A tryptophan near the C-terminus of the target, a GFA family protein from Vibrio, marks the binding site, with a methionine and two lysines close by. The starting 63-residue minibinder meets this surface mainly through its first helix and a long loop. All structures here are modeled, and every binding outcome is predicted from them rather than measured.

Target: MYCLLFVGYTSVLINKEELNLKGNCLCGEVSFELSGELPAIYQCHCSLCRKISGSSSNSALIVKASSFKWRSGEHQIRSFSTSSGFKSEFCCQCGCPVPNISSSGDSYWVPAGLLSEPVETKVSAHVYVGSRASWDVGFINDGIPQFDTMPTKKDWLKICG

Starting binder: NLTPEQEVQRMYDDMADWVREEAEEKGEDPDESIDFMLSIGEFGHQHVNTPEEIKRRVREALQ

The two are predicted to dock like this:
């Protein structure tokens, strides 16, 4: 599908998919694109997210499946799960965490760090801050709403809905 | 402090508390509340369990 883009007084037709936000793993083998307006990014500070990211939190977006498309490398994705059923998917070449589909098939979890800059959204919530690492004090005064576990339905829809 | 299994169980317990509050406040069907939580949460995307199994575990925690 094509749309009209104005550059100064000149118009050109461009492929609408070229306007989609692209993302890829560290080595580039796994790549994807997101269409439409991005939802807010949230940061989850639970201990599982800290271990998976090797960091203070996971920064992620939840996008509708209709807004997500793989571009390449889906066959390079491998999965790890715990006996409790917690799962992580990653690029087998570089180890980078990659998007994964929800159990219902309706949405994708997208690691925000894989998105090509510039990204037109921002972190709007900290969740599971009750499980934060003891050394992670930088976000405490950043003015972003904090939730000890998950936000309520009302709060989530207001912030990220 | 918590093992990975205990962390996952705590996440089910947290979901159950949320579902209980929505039922008390709005009379919402627990399954509808769980479906919403799975659509917005990290847990609903990074789990091998089916939606049916997740609902079973959340309902167990509601007790």
């Amino acid at each position: 599908m094509y749309c009209l883009l104005f550059v100064g007084y000149t118009s050109v037709l461009i492929n609408k998919e070229e306007l989609n936000l692209k993302g890829n793993c560290l080595c580039g083998e796994v790549s994807f694109e997101l269409s439409g307006e991005l939802p807010a990014i949230y940061q989850c500070h639970c201990s599982l997210c800290r271990k998976i990211s090797g960091s203070s939190s996971n920064s992620a977006l939840i996008v509708k499946a209709s807004s997500f498309k793989w571009r390449s490398g889906e066959h390079q994705i491998r999965s790890f799960s715990t006996s409790s059923g917690f799962k992580s998917e990653f690029c087998c070449q570089c180890g980078c965490p990659v998007p994964n589909i929800s159990s219902s098939g309706d949405s994708y979890w997208v690691p925000a760090g894989l998105l090509s800059e510039p990204v037109e959204t921002k972190v709007s919530a900290h969740v599971y801050v009750g499980s934060r690492a003891s050394w992670d004090v930088g976000f405490i005064n950043d003015g972003i709403p904090q939730f000890d576990t998950m936000p309520t339905k009302k709060d989530w829809l207001k912030i990220c809905g | 402090n918590l093992t990975p299994e205990q962390e996952v169980q705590r996440m089910y317990d947290d979901m159950a508390d949320w579902v209980r509050e929505e039922a008390e406040e709005k009379g919402e069907d627990p399954d509808e509340s769980i479906d919403f939580m799975l659509s917005i949460g990290e847990f609903g995307h990074q789990h091998v369990n089916t939606p049916e199994e997740i609902k079973r575990r959340v309902r167990e925690a509601l007790q």

Mutations are always in the binder, and residues numbered above 63 are always the target's.

## Arg10 and Phe43

The first mutant has glutamine in place of Arg10, which hydrogen-bonds from helix 1 to target Ser131, and methionine in place of Phe43, a loop residue with no steady partner. It is predicted to associate more readily than the starting design and becomes the current lead. Gln10 lies against Tyr128 and Thr149, and Met43 reaches Met150; either contact could explain the gain.

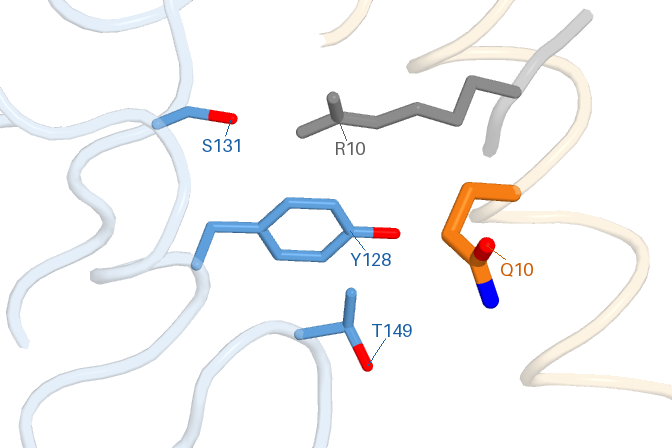
Glutamine (orange) in place of Arg10 (gray), with target Tyr128, Ser131 and Thr149 (blue). Throughout, dashed lines are the polar contacts of just the one model drawn; the description keeps to bonds found in a majority of the models.

## Glu7, Glu22 and Leu38

Next come asparagine in place of Glu7, arginine in place of Glu22 and phenylalanine in place of Leu38. Glu7 hydrogen-bonds to target Ser47 and Ser131, Glu22 pairs with Lys153, and Leu38's backbone bonds to Ser104. Relative to the current lead, predicted binding is far worse. No reliable pose emerges, though arginine might repel Lys153.

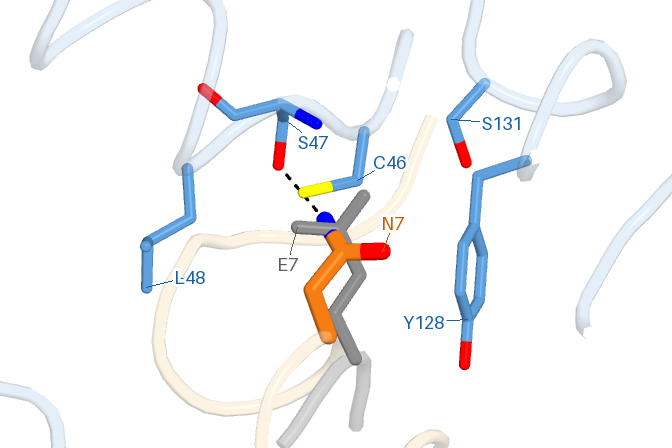
Asparagine in place of Glu7, near target Ser47 and Ser131.

## Leu38, Glu42 and Asn49

Phenylalanine in place of Leu38 returns, with leucine in place of Glu42, which hydrogen-bonds to Ser103, and glutamine in place of Asn49, which grazes Gly85. The mutant is predicted to rank below the current lead. Phe38 meets Ser104, Gln49 meets Gly85, and Leu42 shifts to Met150 and Trp156, perhaps a poor exchange for the Ser103 bonds.

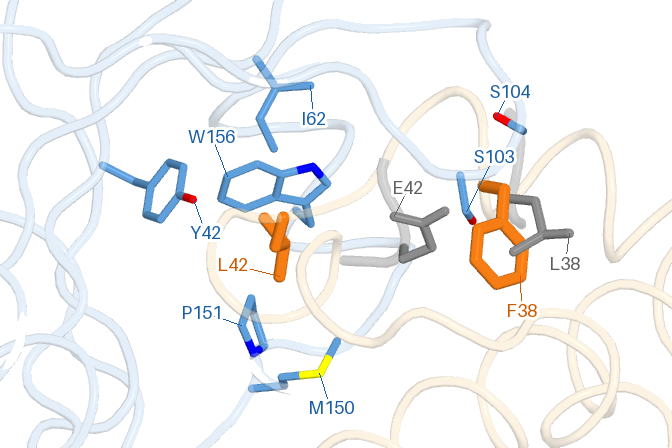
Leucine in place of Glu42 and phenylalanine in place of Leu38, old binder superposed, near target Ser104 and Trp156.

## Thr50

Valine in place of Thr50 alters a loop residue that only brushes Ser103. Computed affinity falls, and the pose becomes uncertain. The contacts do not explain why.

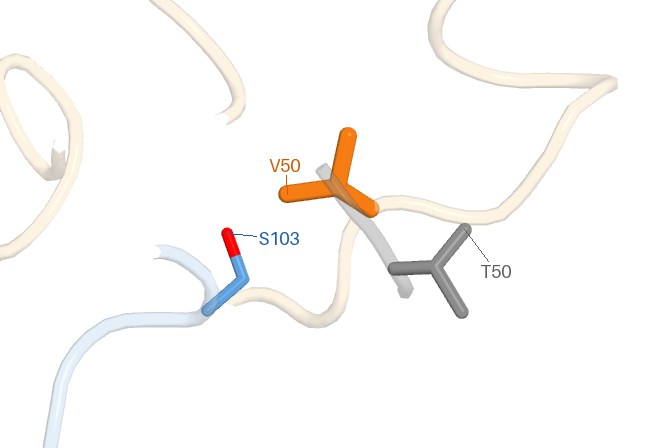
Valine in place of Thr50, beside target Ser103.

## Glu21

Methionine in place of Glu21 changes a helix 1 residue bonded to the backbone of Lys153 and Lys154. Modeled engagement is impaired. Met21 rests on Thr152, but its side chain cannot make the same hydrogen bonds, which probably accounts for the loss.

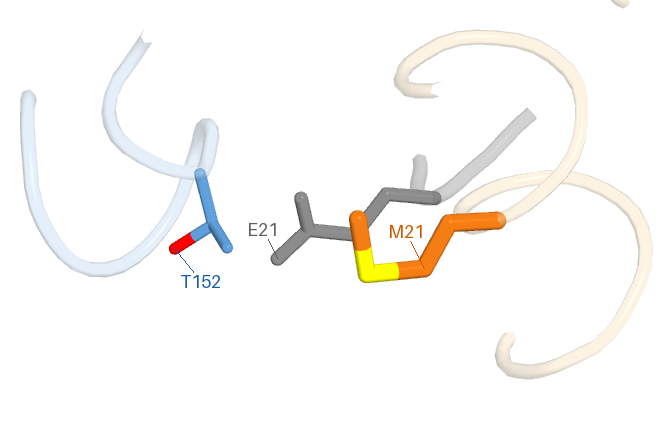
Methionine in place of Glu21, old binder superposed, beside target Thr152.

## Glu7 and Glu22

This mutant has threonine in place of Glu7, partner of target Ser47 and Ser131, and aspartate in place of Glu22, partner of Lys153. It is predicted to associate more readily, and both mutations are kept. Thr7 still bonds to target Ser47 and fits against target Cys46 and Leu48, while Asp22 retains the salt bridge. The binder's N-terminus also gains contacts, suggesting a closer fit.

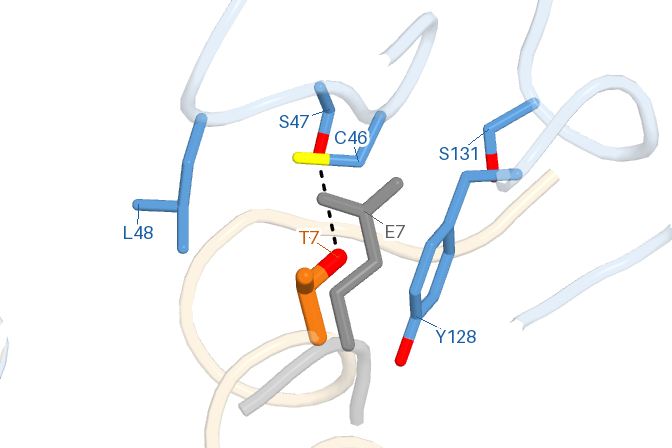
Threonine in place of Glu7, with target Cys46, Ser47 and Leu48.

## Glu42

Isoleucine in place of Glu42 changes a side chain that touches Ser102 and bonds to Ser103's backbone. Predicted binding is worse than the current lead's. Ile42 finds Trp156, apparently too little to repay the lost bond.

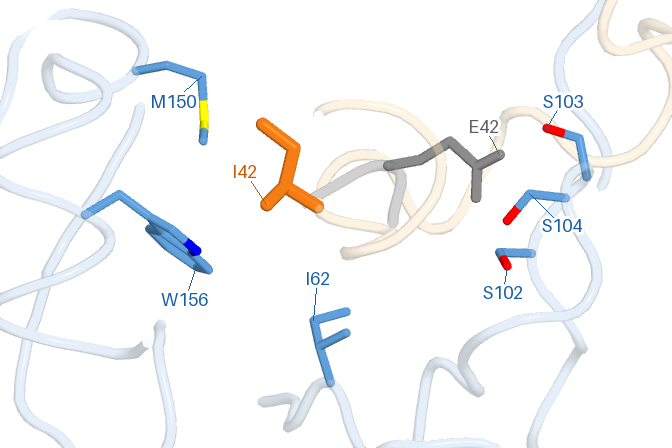
Isoleucine in place of Glu42, with target Ser103 and Trp156.

## Asn1, Thr3 and Asn49

Here we have aspartate in place of Asn1, phenylalanine in place of Thr3 and methionine in place of Asn49. Asn1 bonds to Ser131, Thr3 skims target Ser47, and Asn49's backbone bonds to Ser103. The prediction ranks this mutant far below the current lead. Without a dependable pose, the cause stays open.

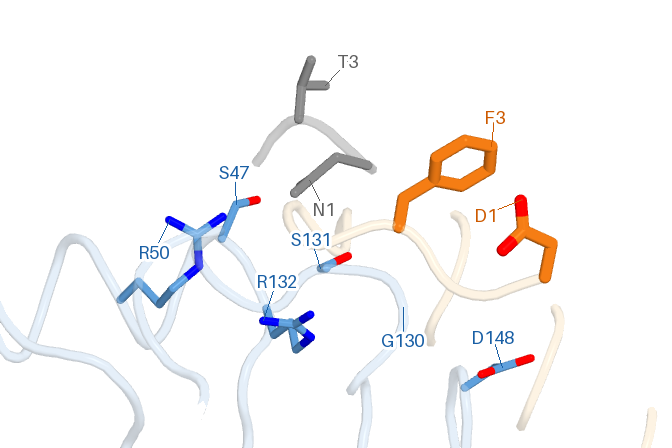
Phenylalanine in place of Thr3 and aspartate in place of Asn1, overlaid on the earlier pose near target Ser47 and Ser131.

## Pro4

Aspartate in place of Pro4 changes the start of helix 1, which rests on target Ser47, Leu48 and Lys51. Expected affinity rises, making this the current lead. Asp4 hydrogen-bonds to that serine and forms a salt bridge with the lysine, so charge complementarity is the likely reason.

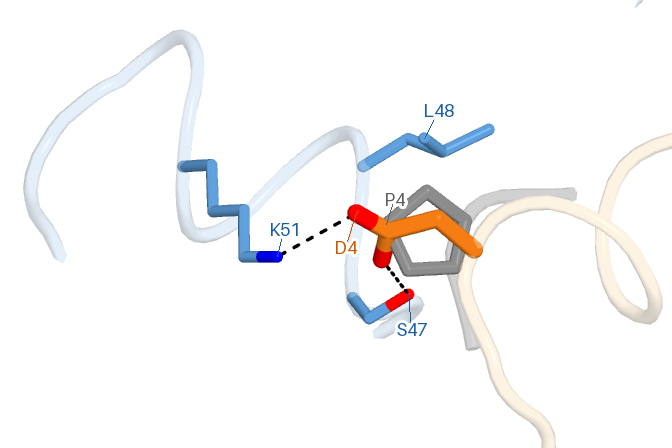
Aspartate in place of Pro4, with target Ser47, Leu48 and Lys51.

## Asp4, Asp14 and Gly41

Valine in place of Asp4, the partner of target Lys51, comes with threonine in place of Asp14, which bonds to Tyr128, and alanine in place of Gly41, which makes little contact. Modeled engagement is severely impaired. No convincing complex forms; losing two interacting carboxylates may be responsible.

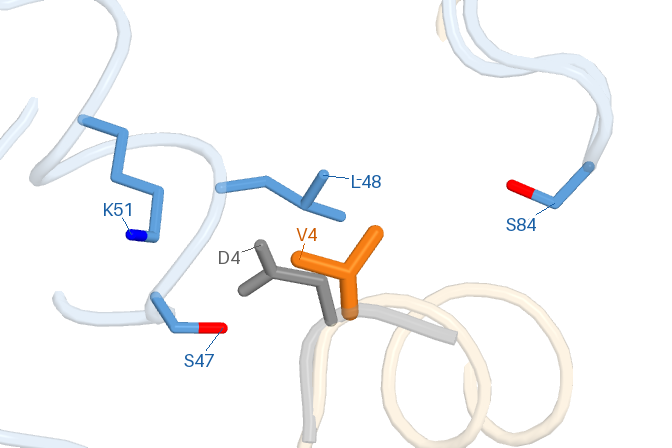
Valine in place of Asp4, near target Ser47 and Lys51.

## Glu21 and His47

Aspartate in place of Glu21 shortens the side chain bonded to the Lys153 and Lys154 backbone, while leucine in place of His47 alters a glancing contact with Gly85 and Lys87. The mutant is predicted to associate far less readily. Leu47 stays peripheral and Asp21 merely grazes Thr152, suggesting that reach matters, although neither mutation is isolated.

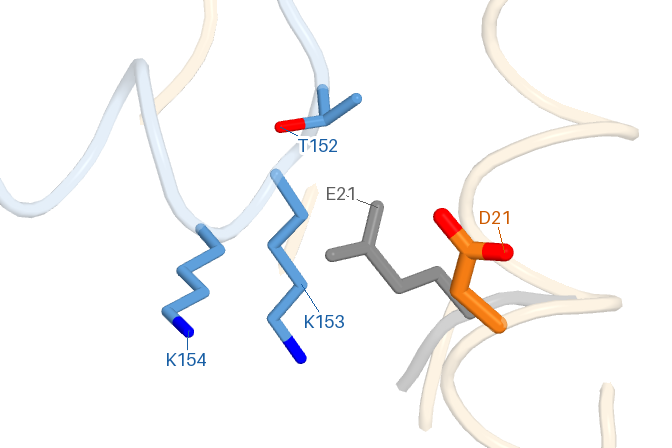
Aspartate in place of Glu21, with target Thr152, Lys153 and Lys154.

## His45 and Asn49

Serine in place of His45, which leans on Met150, accompanies glutamine in place of Asn49, which brushes Ser103. Computed binding is worse than the current lead's. Gln49 remains marginal and Ser45 moves to Ser102, possibly leaving Met150 less well covered.

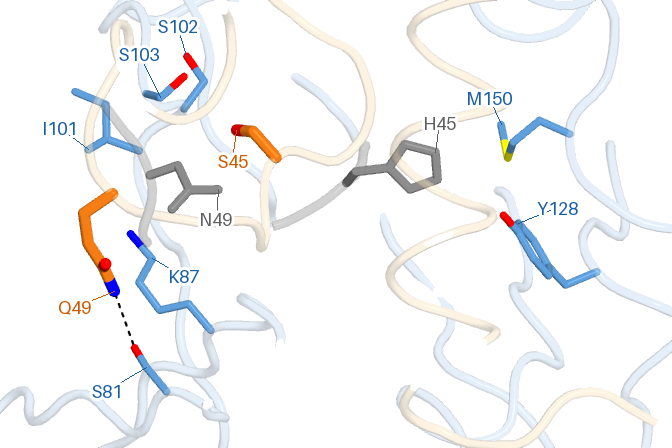
Serine in place of His45 and glutamine in place of Asn49, with target Ser102, Ser103 and Met150.

## Leu38, Asn49 and Ile54

This mutant carries phenylalanine in place of Leu38, serine in place of Asn49 and leucine in place of Ile54. Leu38's backbone bonds to Ser104; the other two hardly reach Ser103. It is predicted to rank below the current lead. Phe38 keeps the bond, but binder Gln46 loses hydrogen bonds to Lys87 and Asn100, hinting at a displaced loop.

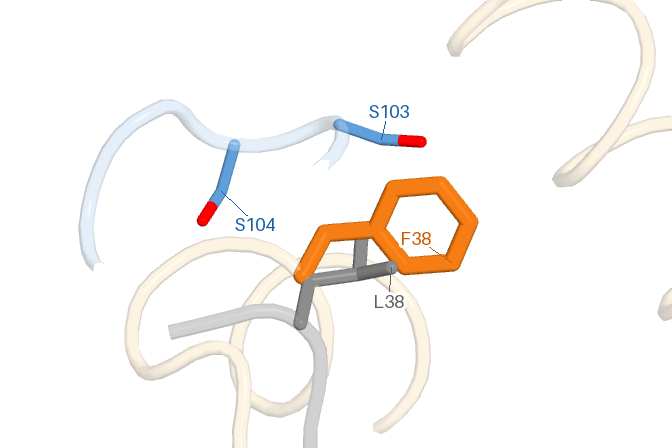
Phenylalanine in place of Leu38, beside target Ser103 and Ser104.

## Glu42 with Asp4 present

Isoleucine in place of Glu42 recurs, now in a lead whose glutamate bonds to both the backbone and side chain of Ser103. Predicted affinity falls sharply. Ile42 nestles among target Tyr42, Ile62, Met150 and Trp156, yet the Ser103 bonds disappear and binder His45 leaves Met150. Those losses seem to outweigh the packing.

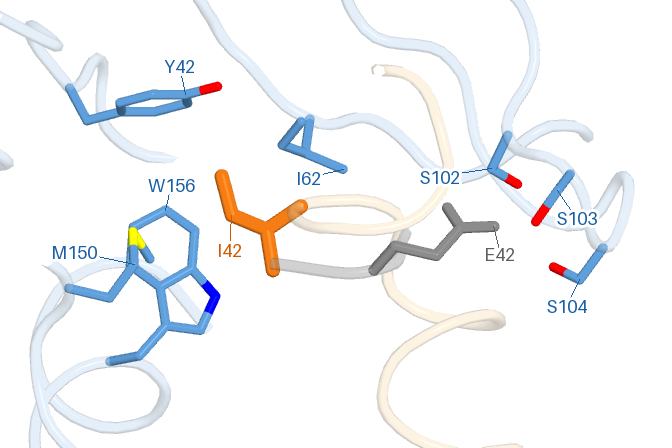
Isoleucine in place of Glu42, among target Tyr42, Ile62, Met150 and Trp156.

## Leu2, Leu38 and Arg57

Now we have phenylalanine in place of Leu2, tyrosine in place of Leu38 and serine in place of Arg57. Only Leu38, through its backbone bond to Ser104, makes a firm contact. Expected engagement is greatly impaired, and no trustworthy pose is available to explain it.

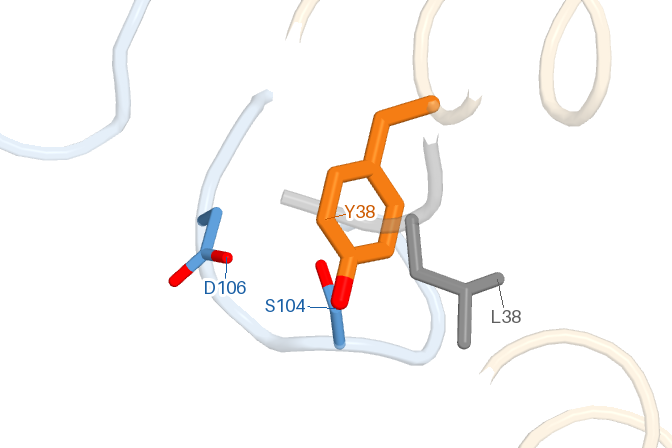
Tyrosine in place of Leu38, near target Ser104 and Asp106.

## Leu2, Asp14 and Ile40

Phenylalanine in place of Leu2 joins methionine in place of Asp14 and valine in place of Ile40. Asp14 bonds to Tyr128 and touches Met150; the others make faint contacts. The mutant is predicted to associate much less readily. Its placement is uncertain, but losing the Tyr128 bond could contribute.

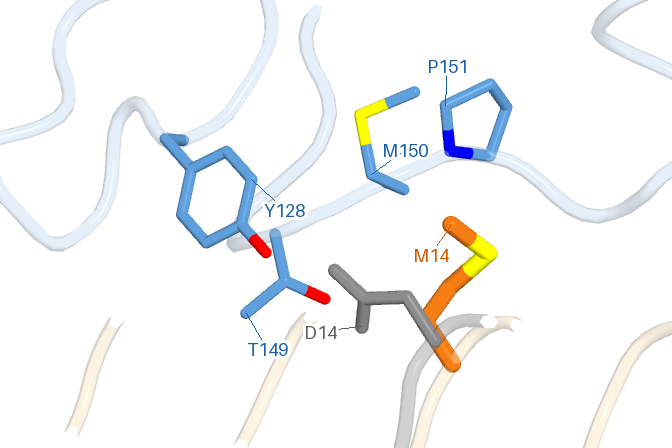
Methionine in place of Asp14, near target Tyr128 and Met150.

## Glu42, His45 and Val48

The loop takes isoleucine in place of Glu42, serine in place of His45 and serine in place of Val48. The old residues contact Ser103, Met150, and Ser81 and Gly85, respectively. Predicted binding is better than the current lead's, and all three are kept.

Ile42 again sits among target Tyr42, Ile62, Met150 and Trp156. Ser45 meets Trp109, while Ser48 keeps the backbone pairing with Gly85 and adds a side-chain hydrogen bond to it. Since Ile42 alone fared badly, one or both serines probably help the loop accommodate it.

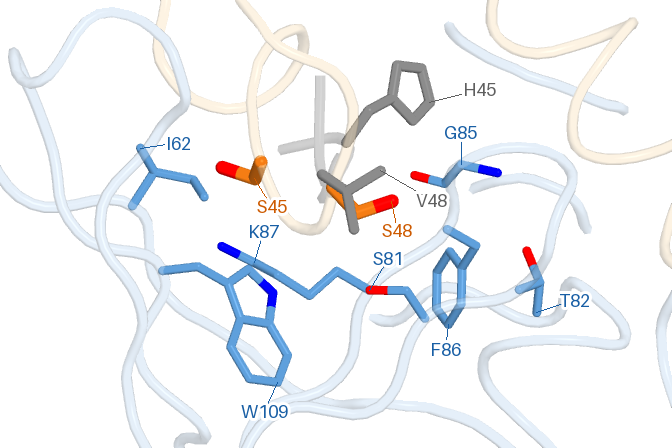
Serines in place of Val48 and His45, with target Gly85, Lys87 and Trp109.

## What the target favors

This last mutant is the best overall, predicted to bind far better than the start. It carries Asp4, Thr7, Gln10, Asp22, Ile42, Met43, Ser45 and Ser48.

Final binder: NLTDEQTVQQMYDDMADWVREDAEEKGEDPDESIDFMLSIGIMGSQHSNTPEEIKRRVREALQ

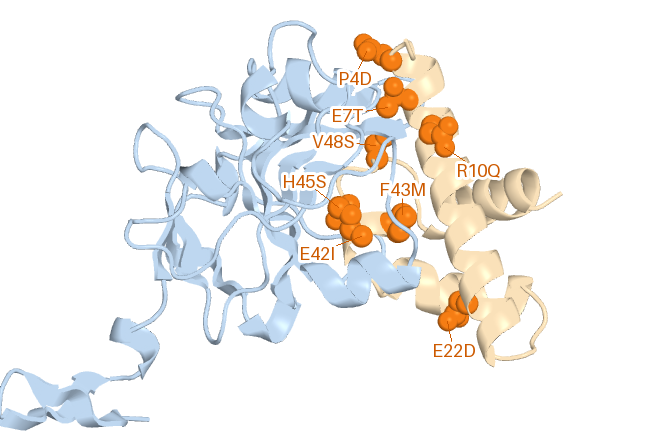
The final complex, target pale blue and binder pale orange, with mutated side chains as orange spheres.

Along binder helix 1, the predictions favor well-placed acids: Asp4 for target Lys51, Asp14 for Tyr128, the full reach of Glu21 for the Lys153 and Lys154 backbone, and an acid at 22 for Lys153. Compact Thr7 and neutral Gln10 fit between them, while binder Trp18 covers Met150 and Trp156.

In the binder loop, they favor hydrophobic Met43 and Ile42 against that same patch, the isoleucine only when accompanied by the serines at 45 and 48. The backbones of binder Gly44, Gln46 and Ser48 hold the loop to Ser103, Lys87 and Gly85.

They disfavor removing the helix 1 acids at 4, 14, 21 or 22, making position 42 hydrophobic on its own, and valine at 50. Aromatics at 2 or 38 and replacements for Asn49 also warrant caution, though these appear only alongside other mutations.